Fitting a nanobody to an HDIG domain protein

How does a binder cover greasy side chains without stranding the polar groups between them? That is the problem at this mostly helical site on an HDIG domain-containing protein from Eubacteriales. Tyrosines, leucine and phenylalanine offer surface to bury, while nearby glutamates, lysine and glutamine need partners if they give up water.

The target sequence: MHIVSRVKRQQSSVCCSSEGCDFLLADYIREYVKGECSNSPQGREFYENHLILVAHYGLKLAMETGADPEIVELAAYLHDFSFVMDEKDLNHHEARGVAIAEKLLRQFNYPPDRLEKVKRCILNHSSLIHASGGSPEEACLANADIMSLIARPDYWIRFSAIANQANGSSDWYYEQIAKSWPLLMASARAMVADKFDELKKKVPLAV

The starting nanobody, 113 residues long: QVQLVESGGGLVQPGRSLRLSCAASGYIRSSSMLAWYRQAPGKQRELVASIGSEGLTLYADSVKGRFTISRDNGKNTVYLQMNSLKPEDTAVYYCNVIILDYWGQGTQVTVSS

Both chains are numbered sequentially, with no antibody numbering scheme. All structures and binding effects here are computed, and only experiments could confirm them. Each design is built on the best so far, called the template, and mutations always refer to the binder.

1. Were the binder to carry L56F+Y59N+V97L+I99T, how would it fare against the starting template? Likely worse, with no reliable pose. In the template, CDR2's L56 rests against target F23, Y28 and E31, and CDR3's I99 against target Y32, K103 and L104. The other two positions contribute little contact. Enlarging one hydrophobic contact and making another polar could each do harm, but the effects cannot be separated.

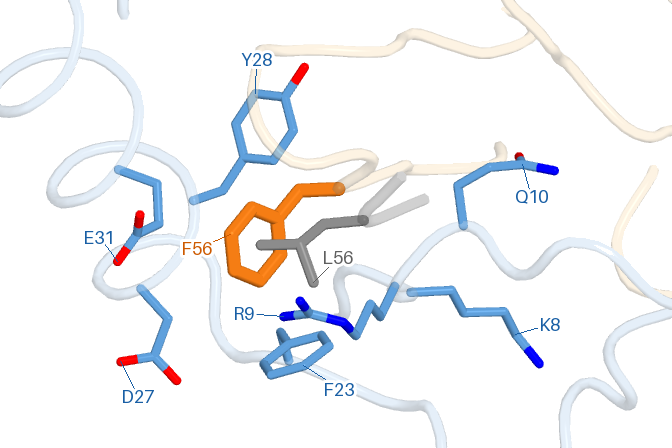
L56F near target F23, Y28 and E31, with the old side chain gray, the new one orange and target residues blue. The close-ups each come from a single predicted structure, whose polar contacts are dashed; the text counts only contacts that most of the models share.

2. Is S50R+I98V better, worse or the same? It is predicted worse, and the complex is too uncertain to read. Binder S50 only grazes target Y28 and F108, so arginine may be hard to fit there. Valine also trims the binder's I98, which lies against target L104, Q107 and F108.

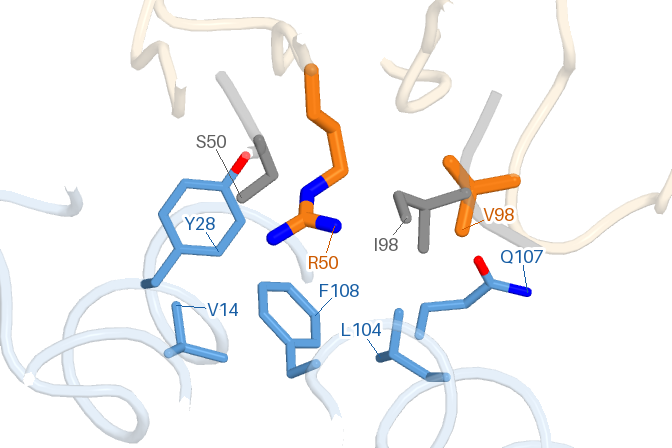
S50R and I98V with target Y28, L104, Q107 and F108.

3. Is R29N+L58F predicted to be the better binder? No, it is predicted worse, without a dependable pose. Asparagine cannot make the salt bridge from CDR1's R29 to target E36. Phenylalanine adds bulk where binder L58 meets target V4, V14, Y28 and F108. Either change could be responsible.

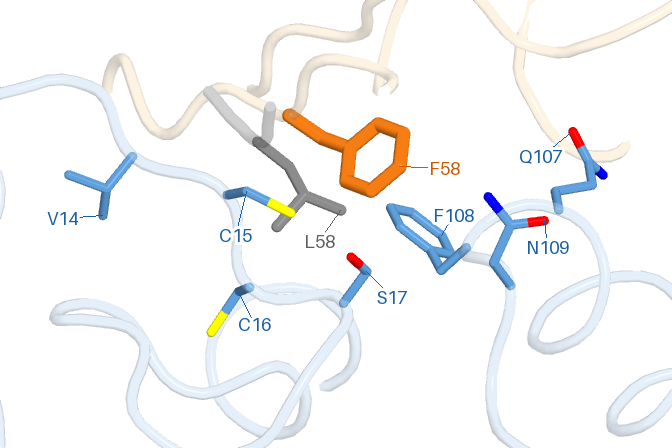
L58F near target V14, F108 and N109.

4. How should R29E+T57I+L58I+I99V rank against the template? Below it, by prediction, and no trustworthy pose emerges. R29E puts an acid where the binder pairs with target E36, which plausibly means repulsion. The other mutations reshape positions 57 and 58, whose backbones hydrogen-bond to target Y28, and shorten the hydrophobic side chain at 99.

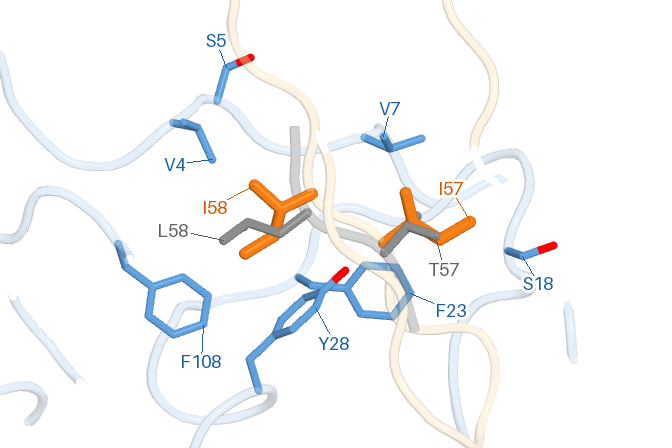
T57I and L58I with target V4, F23, Y28 and F108.

5. How would a binder with I99L+L100Y fare? Likely far better, and it becomes the template. Binder L99 keeps the contacts with target Y32, K103 and L104 and the backbone hydrogen bonds to K103 and Q107, and it also reaches target I100. Binder Y100 brushes target M85 instead of Q107, and binder S31 gains a hydrogen bond to target N39. Leucine branches farther from the backbone than isoleucine and may fit better, though the two mutations share the credit here.

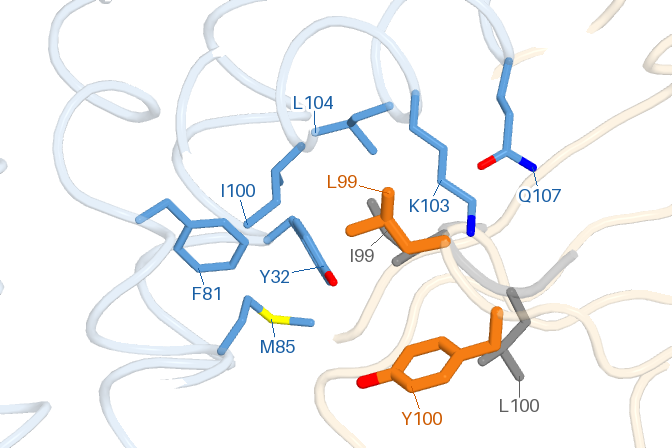
I99L and L100Y with target Y32, M85, I100, K103 and L104.

6. Does L99S+D101T leave binding better, worse or the same? Far worse, in the prediction, with no settled pose. Serine gives up most of the nonpolar surface that binder L99 offers, and threonine cannot replace the salt bridge from binder D101 to target K103. CDR3 probably loses packing and charge pairing together.

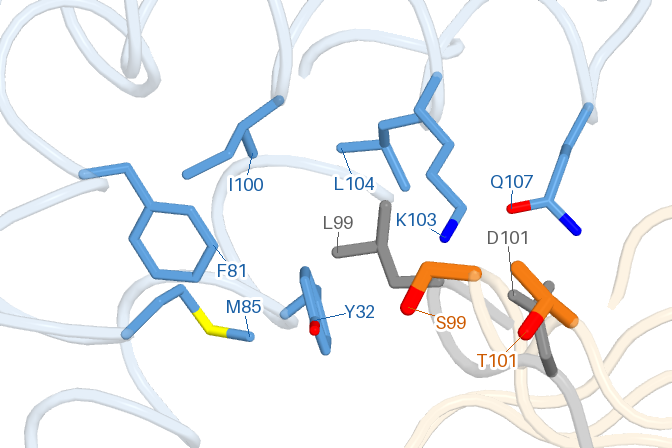
L99S and D101T laid onto the earlier design's pose, near target Y32, K103 and L104.

7. Is M33I expected to improve binding? Yes, it is predicted better and is carried forward. In CDR1, methionine touches target Y28, Y32 and F108, while isoleucine keeps only the tyrosines. The contacts alone do not explain the gain, though a less flexible side chain may cost less to hold in place.

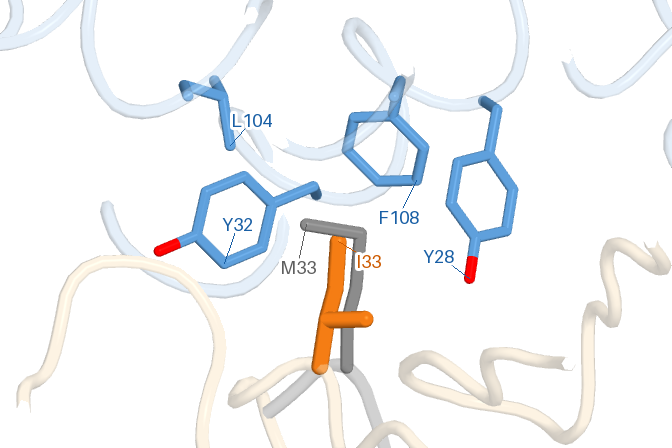
M33I with target Y28, Y32 and F108.

8. Where should I51T+L56Q+L58I+L99I rank? Far below the template, with no credible pose predicted. Binder I51 is marginal to the interface, but L56 and L58 both lie against target Y28 and its neighbors, and L99 against target Y32, K103 and L104. With CDR2 and CDR3 altered together, no single mutation can be blamed.

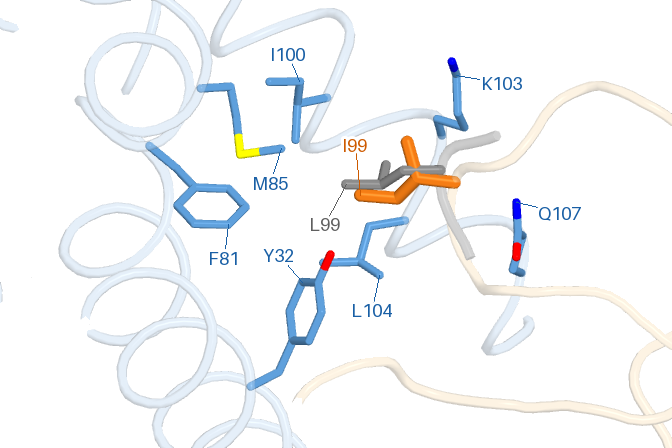
L99I near target Y32, K103 and L104.

9. Were the binder to carry S32R+S50N+S53G+E54K, how would it do? Likely better, and all four mutations enter the template. Binder R32 takes over the salt bridge to target E36 from R29. Binder N50 keeps serine's hydrogen bond to target Y28 and adds contact with F108. On the binder, G53 makes no lasting contact, and K54 lightly meets target E31, where a positive charge seems suitable. Neighboring contacts also rearrange, so the gain belongs to the set.

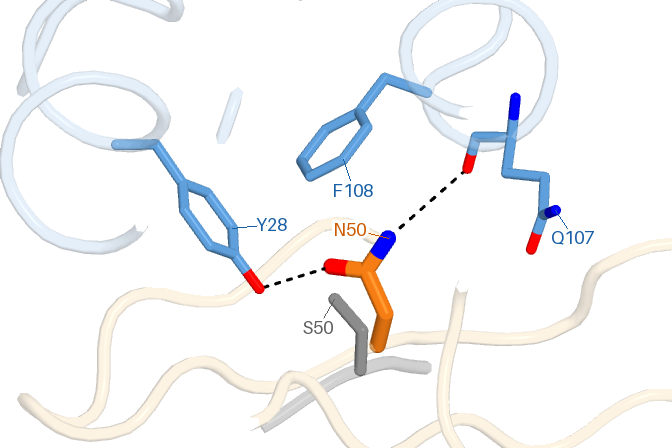
S50N with target Y28, Q107 and F108.

10. Is G52A+L99Y better, worse or the same? It is predicted far worse. Binder A52 keeps its backbone hydrogen bond to target Y28 and now presses against that residue. Binder Y99 gains target I100 and hydrogen bonds to E87, K103 and Q107, but leaves Y32 and L104, while binder N50 loses target F108. The new bonds apparently cannot offset the altered packing, and either larger side chain could be the cause.

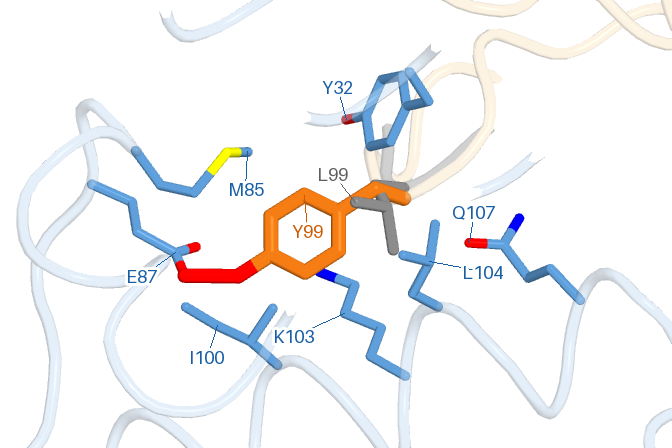
L99Y with target Y32, M85, E87, K103 and L104.

11. Is G52P+Y59F predicted to bind better? No, far worse, and the modelled pose moves. Proline has no backbone NH to donate, and the hydrogen bond from position 52 to target Y28 disappears. So does the one from binder L56, while binder I33 and N50 both lose target F108. Position 59 makes no stable contact before or after, so proline is the likelier cause.

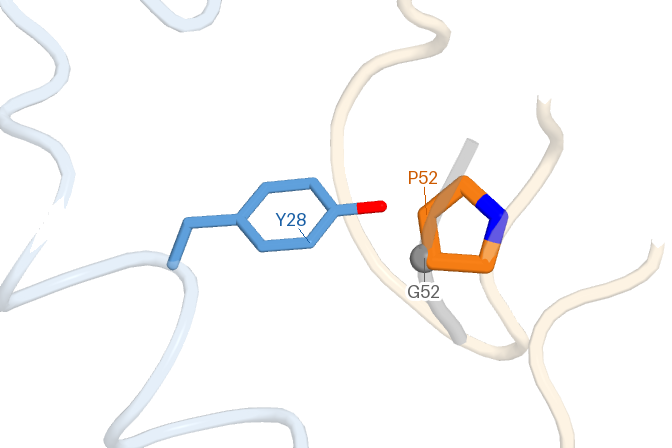
G52P beside target Y28.

12. How should L99I alone rank against the template? Below it, by prediction. Isoleucine still meets target Y32, M85 and L104, but trades packing against K103 for a backbone hydrogen bond, and binder Y100 picks up target D89. The two side chains are isomers, so this isolated change suggests that shape matters at 99, beyond hydrophobicity.

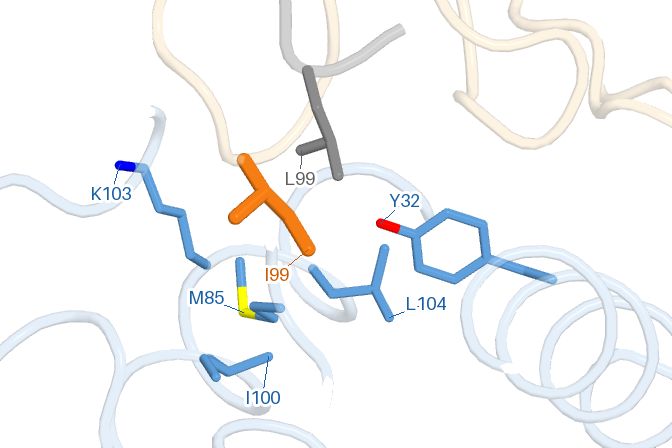
L99I with target Y32, M85, K103 and L104.

13. How would a binder with N50S+Y100F fare? Likely on par with the template, which stays. Binder S50 still hydrogen-bonds to target Y28 but loses F108, and binder F100 only skims target M85 and K103. The binder's G52 and L56 lose their backbone bonds to Y28, while its L47 and L58 gain contact with F108 and Y28 respectively. These changes may roughly cancel.

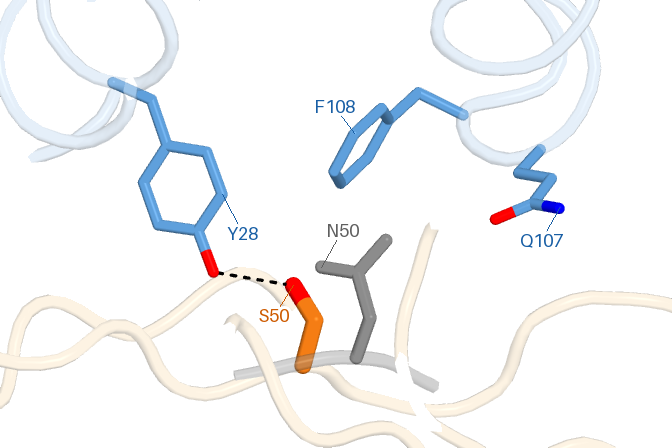
N50S with target Y28, Q107 and F108.

14. Is L56Q+L58F better, worse or the same? It is predicted better and becomes the template. Binder Q56 gives up target F23 but keeps both its packing and its backbone hydrogen bond with Y28. Binder F58 spans target V14, F108 and N109, where leucine reaches only F108, and that broader cover plausibly helps. Each mutation also appears in a losing design, 8 or 3, so partners and background matter.

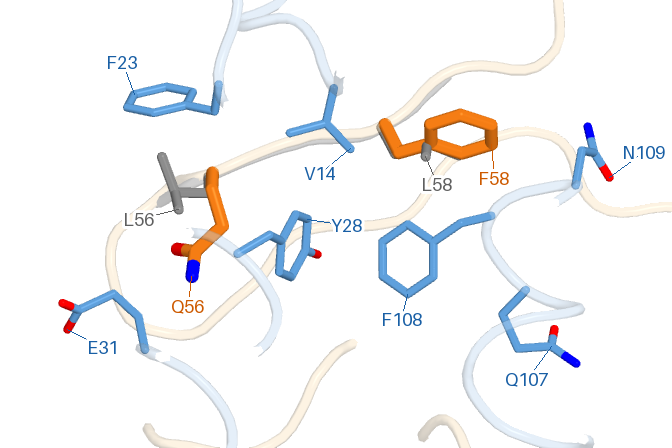
L56Q and L58F with target V14, F23, Y28, F108 and N109.

15. Is F58L+Y59Q expected to be the better binder? No, it is predicted worse. Binder L58 retains target F108 but loses V14 and N109, and position 59 loses its faint contact with target S17. New contacts from binder I33 to target F108 and binder Y100 to target M85 evidently fall short. This supports a ring at 58, although Y59Q may contribute.

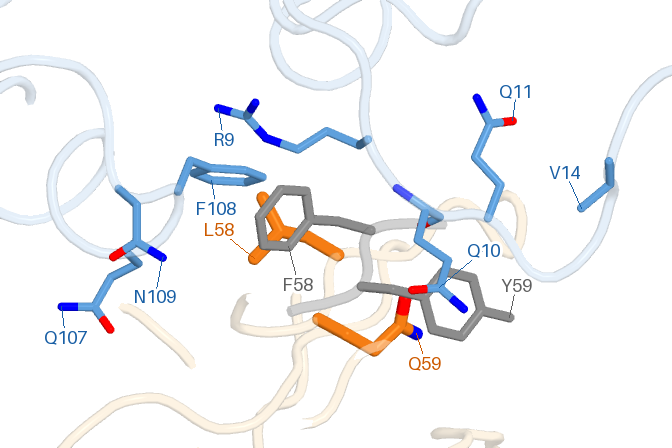
F58L and Y59Q with target V14, F108 and N109.

16. Where should S31N+I33V+N50F+I98H rank? Far below the template, and the prediction finds no convincing pose. Every one of these positions touches the target: 31 at G35 and E36, 33 at Y28 and Y32, and 98 at Q107. At 50, phenylalanine cannot reproduce asparagine's hydrogen bonds to target Y28 and the Q107 backbone. That is a plausible cost, but it is not isolated.

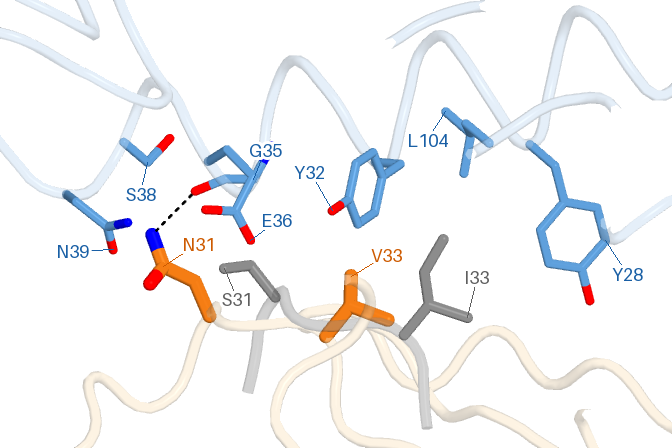
S31N and I33V with target Y28, Y32, G35 and E36.

17. Were the binder to carry R32S+Q56L+F58L+L99I, how would it fare? Likely far worse. Binder S32 loses the salt bridge to target E36, binder L58 loses target V14 and N109, and binder I99 no longer lies against target M85 or K103. Binder L56 regains target F23 and binder D101 pairs with target K103, apparently without making up the difference. Only L99I has been tested alone, and it too is predicted to hurt.

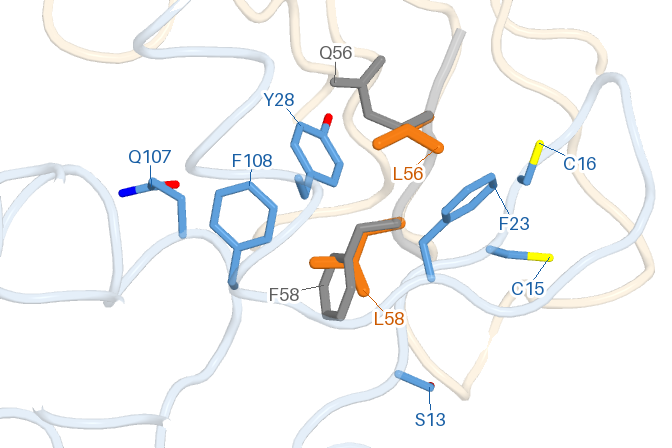
Q56L and F58L with target F23, Y28 and F108.

The best overall is design 14, which carries S32R+M33I+S50N+S53G+E54K+L56Q+L58F+I99L+L100Y. It is predicted to bind far better than the start, with a confidently modelled interface.

Its sequence: QVQLVESGGGLVQPGRSLRLSCAASGYIRSSRILAWYRQAPGKQRELVANIGGKGQTFYADSVKGRFTISRDNGKNTVYLQMNSLKPEDTAVYYCNVILYDYWGQGTQVTVSS

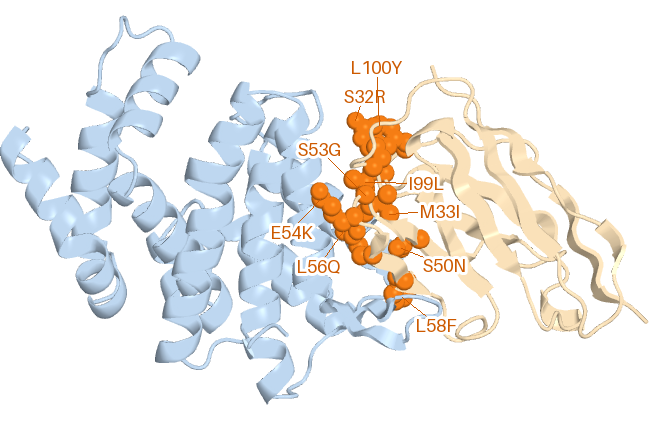
The final complex, with the target pale blue, the binder pale orange and side chains that differ from the start shown as orange spheres.

So what does this target want? The predictions favor shaped hydrophobic contacts with polar partners around them. The clearest preferences, each tested alone, are leucine over isoleucine at binder position 99, against target M85, K103 and L104, and isoleucine over methionine at 33, against target Y28 and Y32. Paired mutations suggest phenylalanine at 58 to cover target V14, F108 and N109.

Target Y28 is the polar hub, hydrogen-bonding to binder N50 and to the backbones of G52 and Q56. The predictions favor glycine at 52 and a small polar side chain at 50, where serine appears tolerable. Target E36 is met by the binder's S31 and a positive charge from R32, and target Q107 by framework Y37 and L47, along with N50 and I98.

The changes to avoid, on evidence mostly from combined mutations, are larger residues at 52, bulky ones at 50, small polar residues or tyrosine at 99, and removal of the arginine facing target E36. Extra hydrogen bonds alone do not make a better predicted binder here.